The target was a DUF433 domain-containing protein from Cytophagales, possibly a single domain of it.

Target sequence: MNYRDHIVSDHKVMLGKPVIKGTRLSVELILRKLGEGVTTEQLLAMYPDLEREAIQAVLIYAAKLVANEENIESAA

Starting antibody Fv, numbered sequentially along each chain: VH: EVQLQQSGAELVRPGALVKLSCKASGFIFTRLSIHWVKQRPEQGLEWIGWIVIRGDLTIYDPRFRGKASITADTSSNTAYLQLSSLTSEDAAVYYCATVQSGDGQYLEYWGQGTTLTVSA VL: DIQMTQSPSSLFASLGGKVTITCKASQDIDIYLAWFQHKPGKGPRLLIHYASDLQPGIPSRFSGSGSGRDYSFSISNLEPEDIATYYCLQWDSLHTFGGGTKLEIK

In silico complex, binder last:
């Protein structure tokens, strides 16, 4: 899975924060909900525009940021 | 022509229990999240909690845990707010609200409100 | 819990004038903020979502702006039907309404 198929940054959307493509659901929001104990199935029910593959992409993106495998500017 | 139709005014005694209803029409009910909001005179609007119909998930503001119980019946496309151990502080107008947006929880559609009066 | 401090609590304004209402969040809410109009005997009406996005059918004389913790809502070219109480709502973490602003027009 390539998370770049699901996650974009555009300064005109959520002030440039990483979001799920085609939505205003930020990566940070998704991660925070998961950390609060909201399950994947519950998230999909809460936000009908959210796809399971997008949640997987969020997790892969976050893992790469933690591992620093991507040469991504963190000043955003 | 989407609508949230709430039940009529209620007059109840302290210590009693009441169940308010909110019928959704013009929606795919199983895709909805139904929110409940309290309005007291002088106090403005307070969010009580919500039910995510498909996800079998109910979330409450901490101030309403133990007071409010939110349920839904998919056979009648109706959500319910149950309030227990009523006191004068529960006297208010109660609204249900929902959103059709797939990525936001801004309360887009609202019912007309149900007035709850608690008298000794 | 996120607290929303809405100012002012009440306003008097003239027909054709402009008013501005503010909401300040206790923490960054990432433009997950909406503005509502509430008239007696009716349910609240959503005017603006995502801080600045006008709902379909809402006149362009209503506007919103802001980011982070600080948000503003304005009505220009005031009309008699704008007499109402206005609320902000954040939905970043749970839901929290501002205290409301009662607008009167003379």
């Amino acid at each position: 899975m390539n998370y770049r198929d699901h996650i974009v940054s555009d300064h005109k959307v959520m002030l440039g924060k990483p979001v799920i493509k085609g939505t205003r659901l930020s990566v940070e929001l998704i991660l925070r909900k998961l950390g609060e104990g909201v399950t994947t199935e519950q998230l999909l029910a809460m936000y009908p525009d959210l796809e399971r593959e997008a949640i997987q992409a969020v997790l892969i993106y976050a893992a790469k940021l933690v591992a620093n495998e991507e040469n991504i500017e963190s000043a955003a | 022509e989407v609508q949230l139709q709430q039940s009529g005014a209620e007059l109840v005694r302290p210590g009693a229990l009441v169940k308010l209803s909110c019928k959704a029409s013009g929606f795919i009910f199983t895709r909805l999240s139904i929110h409940w909001v309290k309005q007291r005179p002088e106090q403005g609007l307070e969010w009580i909690g919500w039910i995510v119909i498909r996800g079998d998930l109910t979330i409450y503001d901490p101030r309403f845990r133990g007071k409010a119980s939110i349920t839904a019946d998919t056979s009648s496309n109706t959500a319910y707010l149950q309030l227990s151990s009523l006191t004068s502080e529960d006297a208010a107008v109660y609204y249900c609200a929902t959103v059709q947006s797939g990525d936001g929880q801004y309360l887009e559609y609202w019912g007309q409100g149900t007035t709850l009066t608690v008298s000794a | 819990d996120i607290q929303m401090t809405q100012s002012p609590s009440s306003l008097f304004a003239s027909l054709g004038g402009k008013v501005t209402i503010t909401c300040k969040a206790s923490q960054d809410i990432d433009i997950y903020l909406a503005w509502f109009q509430h008239k007696p005997g009716k349910g609240p009406r959503l005017l603006i979502h995502y801080a600045s996005d006008l709902q379909p059918g809402i006149p362009s004389r209503f506007s919103g702006s802001g980011s982070g913790r600080d948000y503003s809502f304005s009505i220009s070219n005031l009309e008699p039907e704008d007499i109402a109480t206005y609320y902000c709502l954040q939905w970043d973490s749970l839901h929290t309404f501002g205290g409301g602003t009662k607008l009167e027009i003379k």

All structures and effects on binding here were computed, not measured, from how a structure prediction model judged the interface.

The first trial was heavy R31M/G55T. Heavy Arg31 only grazed target Pro48, and heavy Gly55 lay at the fringe of target Gln42 and Ala45. If I had to sum up the predicted binding in two words, they would be far worse. The model could not place the variant reliably. Threonine may fit poorly where a loop relies on glycine's flexibility, but neither mutation was tested alone.

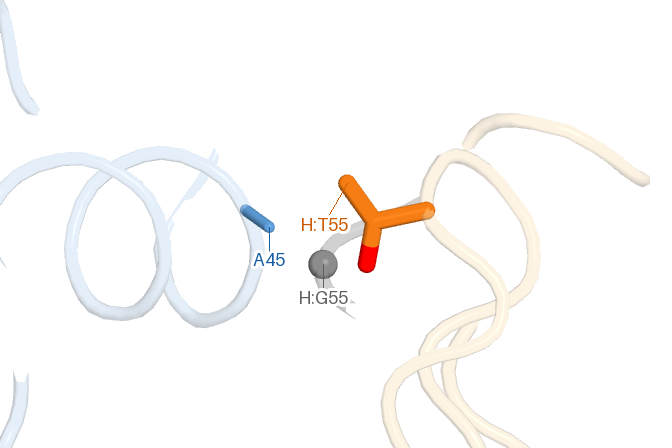
Heavy G55T is shown near target Ala45, with the old side chain gray, the new one orange and target residues blue. Throughout, dashed lines are the polar contacts of just the one model drawn; the text follows the consensus of the predictions, so the two can differ.

Next came heavy S101K/G102Y, in CDR-H3. Ser101 had no stable contact, while Gly102 formed a backbone-to-backbone hydrogen bond with target Asp49. With these mutations made, binding was likely to be comparable, and the running best stood. Lys101 packed against target Pro48 and Asp49 and formed a salt bridge with the latter, but Tyr102 found no lasting partner. The pose shifted, gaining a hydrogen bond from heavy Ser33 to the target Ala45 backbone and losing one from heavy Gln105 to the target Met46 backbone. Gains and losses apparently cancelled.

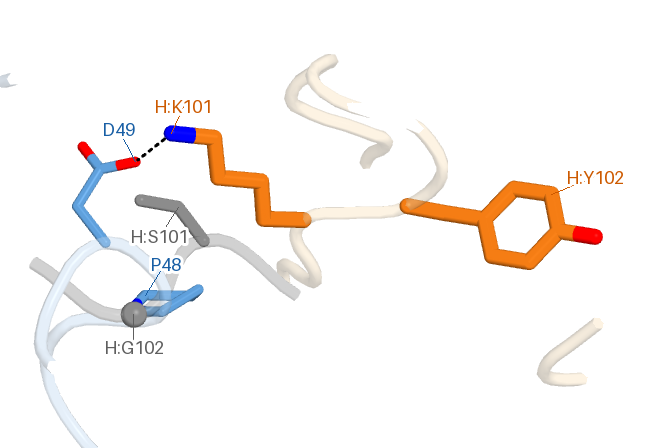
Heavy S101K/G102Y is shown by target Pro48 and Asp49, with the old binder laid onto the new pose.

Light Y32L changed a CDR-L1 tyrosine that packed against target Met14 and Leu29 and hydrogen-bonded to the backbone of target Arg24 and Ser26. The variant was predicted to bind better and became the running best. Leucine kept only the Met14 contact, so the contacts did not explain the gain. Perhaps the ring had been an awkward fit.

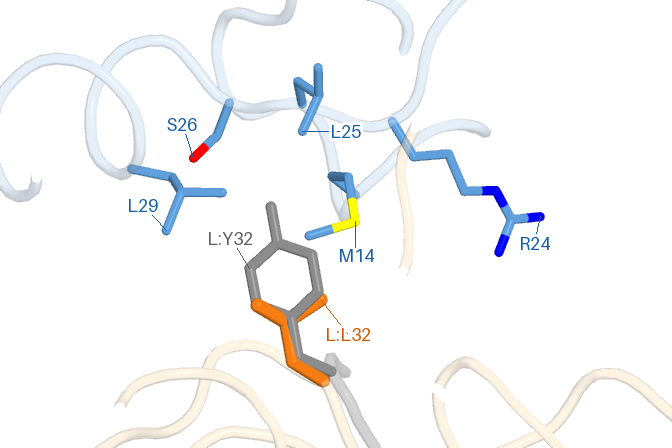
Light Y32L is shown among target Met14, Arg24, Ser26 and Leu29.

Heavy V52I was then combined with light D92L. Heavy Val52 rested on target Ala45 and Met46, while light Asp92 formed a salt bridge with target Arg32 and a backbone hydrogen bond to target Lys33. In short, predicted binding was far worse. No dependable pose emerged. Leucine could not supply the charge for that bridge, and isoleucine might have crowded the helix, so either could have been responsible.

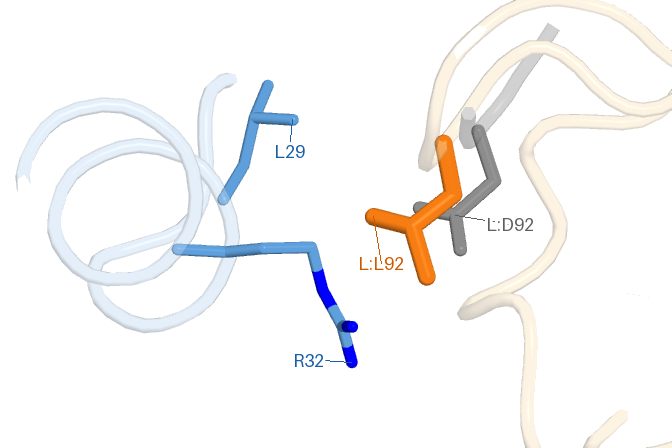
Light D92L is shown beside target Leu29 and Arg32.

Heavy D103F replaced a CDR-H3 aspartate that packed against target Thr23 and Leu25 and hydrogen-bonded to the target Arg24 backbone, close to the like charge of target Asp49. With phenylalanine there, binding was expected to be much poorer. The model again found no convincing arrangement. The bulky ring, unable to make that hydrogen bond, probably cost more than any relief from repulsion was worth.

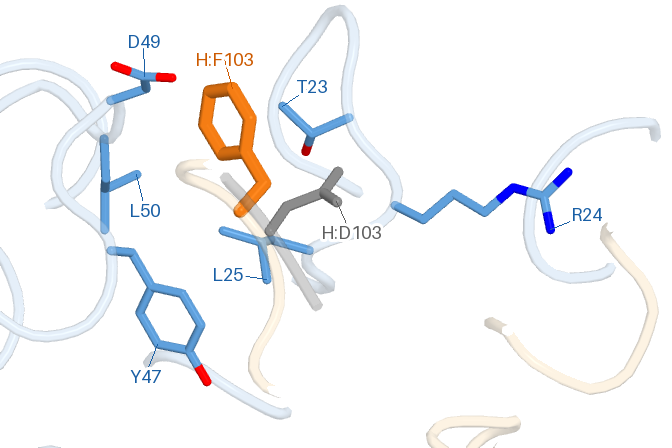
Heavy D103F is shown among target Thr23, Arg24, Leu25 and Asp49.

Light D53E lengthened a CDR-L2 side chain that formed a salt bridge with target Arg24. The variant was predicted to bind about equally and was not carried forward. Glutamate made the same bridge, suggesting that the flexible arginine could meet an acid of either length.

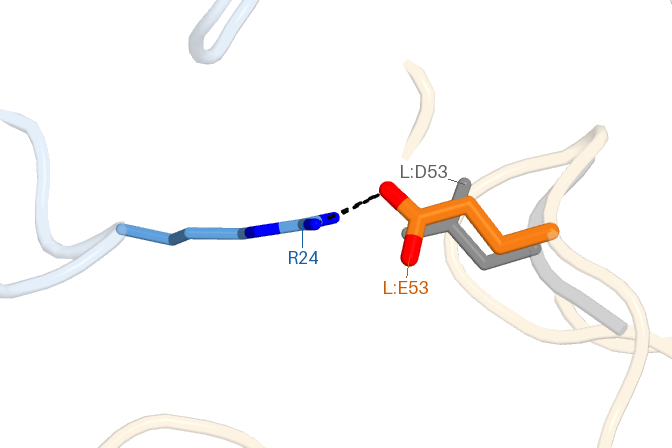
Light D53E is shown with target Arg24.

Light D30L/L32R returned to CDR-L1. Asp30 packed against target Lys17 and formed a salt bridge with it, but also lay near the like-charged target Glu28. Light Leu32 touched only target Met14. The prediction, summed up, was far better, and this became the running best. Leu30 packed against Met14 and Lys17, whose long side chain offers a nonpolar surface. Light Arg32 formed a salt bridge with Glu28, hydrogen-bonded to target Ser26 and packed on target Leu29, despite the nearby positive charge of target Arg32. Trading repulsion near Glu28 for attraction plausibly helped, though the credit could not be divided between the mutations.

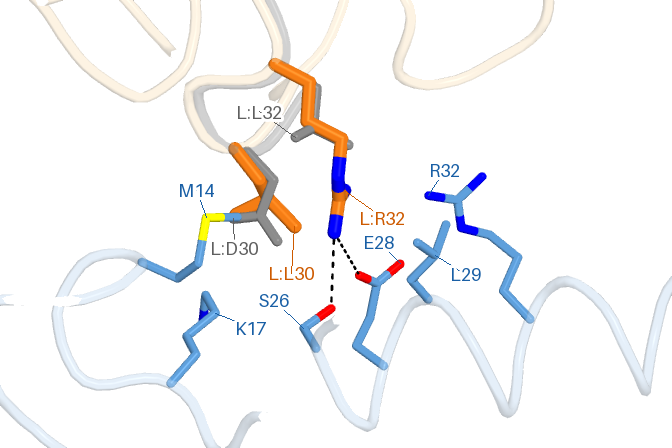
Light D30L/L32R is shown with target Met14, Lys17, Ser26, Glu28, Leu29 and Arg32.

The next trial joined heavy R31K and light Y50S. Heavy Arg31 still only brushed target Pro48, whereas light Tyr50 now packed against target Met14 and Arg24. With both mutations made, binding was likely to be poorer, and they were dropped. Lys31 was as marginal as the arginine, while Ser50 lost Met14 and scarcely reached Arg24. The missing ring seemed the likelier cause, although it was not isolated.

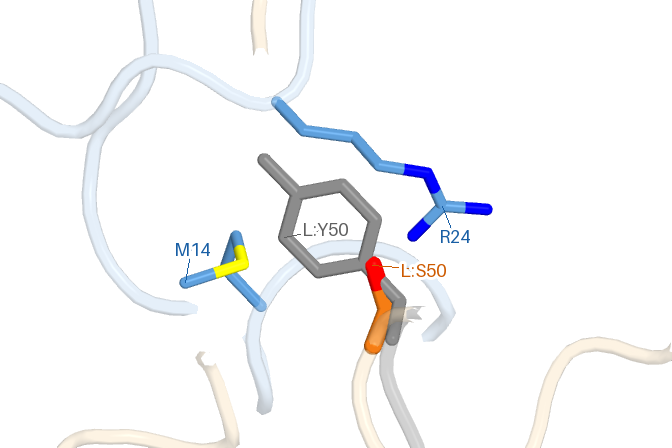
Light Y50S is shown with target Met14 and Arg24.

Heavy R31Y was tried by itself, replacing the CDR-H1 arginine at the edge of target Pro48. The variant was predicted to bind about as well, leaving the running best unchanged. Tyrosine likewise made only glancing contact with Pro48, so this position appeared to contribute little.

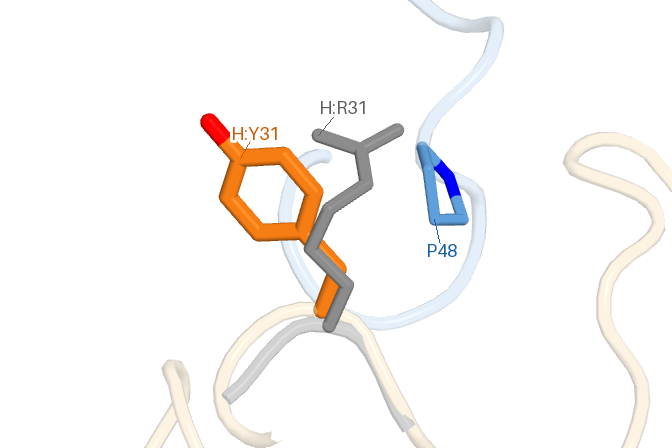
Heavy R31Y is shown near target Pro48.

Heavy R31Y was then paired with light Y50Q, changing both the arginine near target Pro48 and the tyrosine lying against target Met14 and Arg24. The computed verdict on binding was far worse. Heavy Tyr31 had no consistent contact, light Gln50 kept Arg24 but lost Met14, and heavy Asp103 came away from target Thr23. Because R31Y alone had been neutral, the loss pointed to Y50Q. A flexible, polar glutamine was probably a poor substitute for a broad ring.

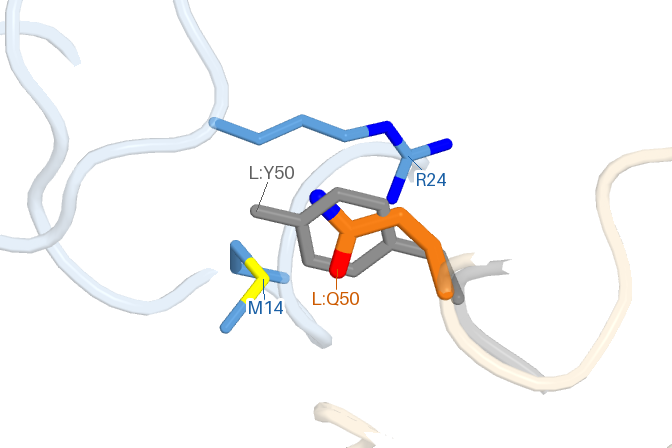
Light Y50Q is shown with target Met14 and Arg24.

Heavy V52W and light R32F introduced aromatic side chains on both chains. Heavy Val52 packed on target Ala45 and Met46, and light Arg32 engaged target Ser26, Glu28 and Leu29. With these mutations made, binding was expected to be much poorer. The pose moved: heavy Trp52 kept only Ala45, and light Phe32 packed on target Leu29 and Tyr47 without the salt bridge or hydrogen bond. Heavy Asp103 also lost its hold on target Thr23 and the target Arg24 backbone. Added bulk, lost charge or both could have displaced the antibody.

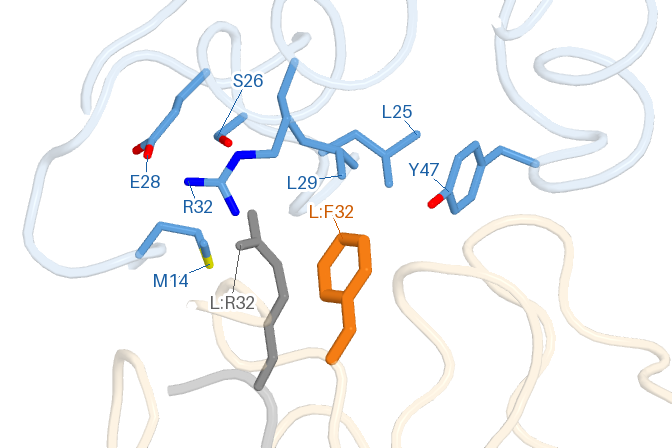
Light R32F is shown among target Met14, Ser26, Glu28, Leu29, Arg32 and Tyr47.

Heavy G104A and light L94G altered the two CDR3 loops. Heavy Gly104 made only faint contact with target Tyr47, and light Leu94 had no regular partner. The variant was predicted to bind better and became the running best. Neither new residue gained a contact, though light Arg32 now also packed against target Met14. The effect may have been indirect, through loop shape, and could not be assigned to either mutation.

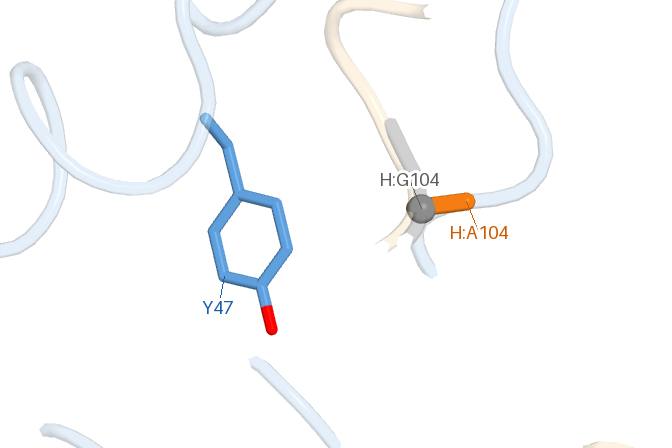
Heavy G104A is shown near target Tyr47.

Heavy D103Q was combined with light Y50L. Heavy Asp103 held target Thr23, Leu25 and the Arg24 backbone while sitting near target Asp49, and light Tyr50 covered target Met14 and Arg24. In a word, predicted binding was worse. Heavy Gln103 kept the aspartate's contacts and replaced the repulsion with a hydrogen bond to Asp49. Light Leu50, however, held only Arg24, and light Arg32 also lost Met14. Reduced packing there may have outweighed the new bond, but the effect of glutamine alone remained unknown.

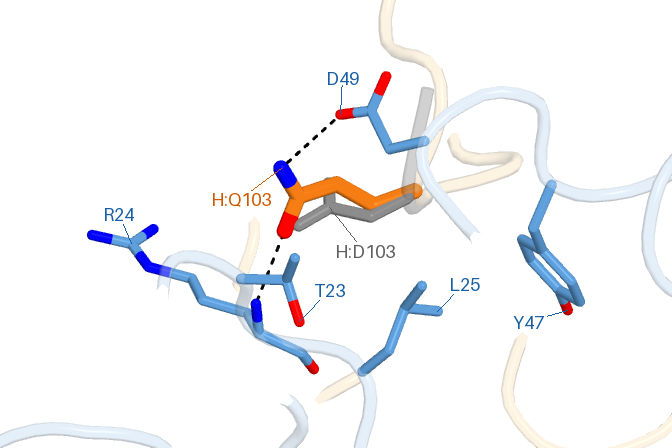
Heavy D103Q is shown among target Thr23, Arg24, Leu25 and Asp49.

Light R32Y restored the starting residue in place of the arginine that packed on target Met14 and Leu29, hydrogen-bonded to target Ser26 and paired with target Glu28. With tyrosine back, binding was likely to be far poorer. It kept the packing and hydrogen-bonded to Ser26 and the backbone of target Arg24 and Ser26, but lacked the salt bridge. This single mutation showed a strong predicted preference for arginine over tyrosine. Charge was probably part of the reason, and since neutral leucine had also beaten tyrosine, the ring itself may have fitted badly.

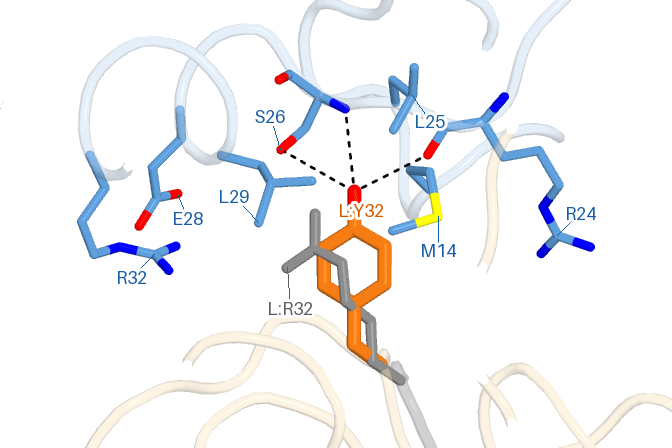
Light R32Y is shown among target Met14, Arg24, Ser26, Glu28 and Leu29.

Heavy R31N was paired with light Y50L. In the running best, heavy Arg31 now formed a salt bridge with target Asp49, and light Tyr50 still packed on target Met14 and Arg24. The variant was predicted to bind worse and was set aside. Heavy Asn31 made no persistent contact, while light Leu50 kept both partners. Target Arg24 switched its salt bridge from light Asp53 to heavy Asp103 and gained a hydrogen bond with heavy Ser101. The lost Asp49 bridge or leucine's different shape could each have contributed.

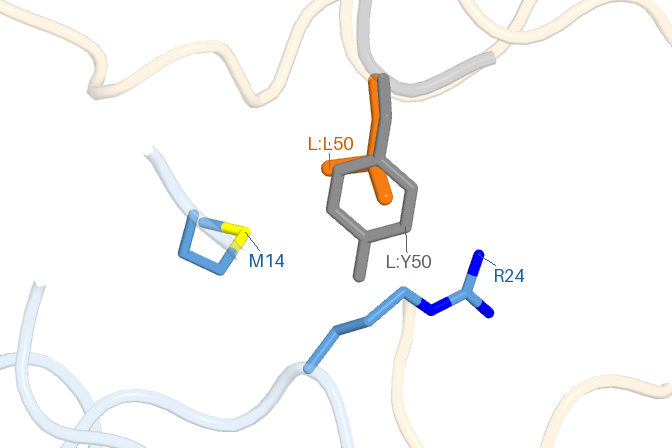
Light Y50L is shown with target Met14 and Arg24.

The best design overall carried heavy G104A and light D30L/Y32R/L94G. Its modelled interface was confident, and it was predicted to bind far better than the starting antibody.

Final sequence: VH: EVQLQQSGAELVRPGALVKLSCKASGFIFTRLSIHWVKQRPEQGLEWIGWIVIRGDLTIYDPRFRGKASITADTSSNTAYLQLSSLTSEDAAVYYCATVQSGDAQYLEYWGQGTTLTVSA VL: DIQMTQSPSSLFASLGGKVTITCKASQDILIRLAWFQHKPGKGPRLLIHYASDLQPGIPSRFSGSGSGRDYSFSISNLEPEDIATYYCLQWDSGHTFGGGTKLEIK

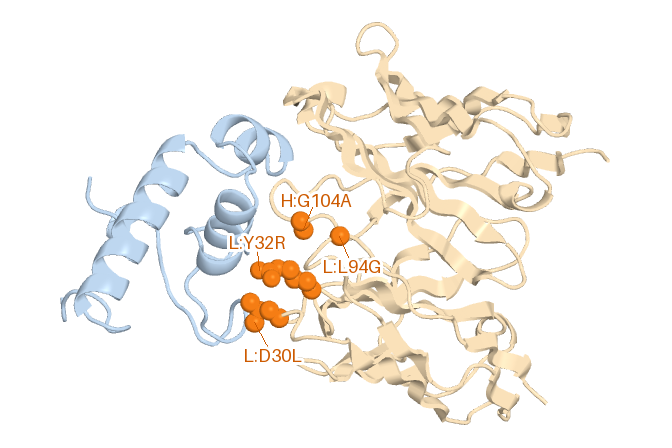
The whole final complex is shown with the target pale blue, the binder pale orange and side chains that differ from the start as orange spheres.

The predictions favored a light chain that combined nonpolar packing with matched charges. Arginine at light 32 suited target Ser26 and Glu28, while light Leu30 and Ile31 covered target Met14 and Leu15. Light 50 did best as tyrosine, spanning target Met14 and Arg24; every variant replacing it fared worse, although each also carried another mutation. Either acid served at light 53 opposite target Arg24, and light Asp92 paired with target Arg32.

On the heavy chain, the favored design kept hydrophobic Trp50, Val52 and Leu57 against target Met46 and its helix, with Gly102, Asp103 and Gln105 hydrogen-bonding to the target backbone. Heavy Ala104 and light Gly94 were favored as a pair. The clearest things to avoid were phenylalanine at heavy 103 and tyrosine at light 32. Enlarging heavy Val52 or Gly55, or removing the charge of light Asp92, also looked risky, though only on the evidence of combined mutations.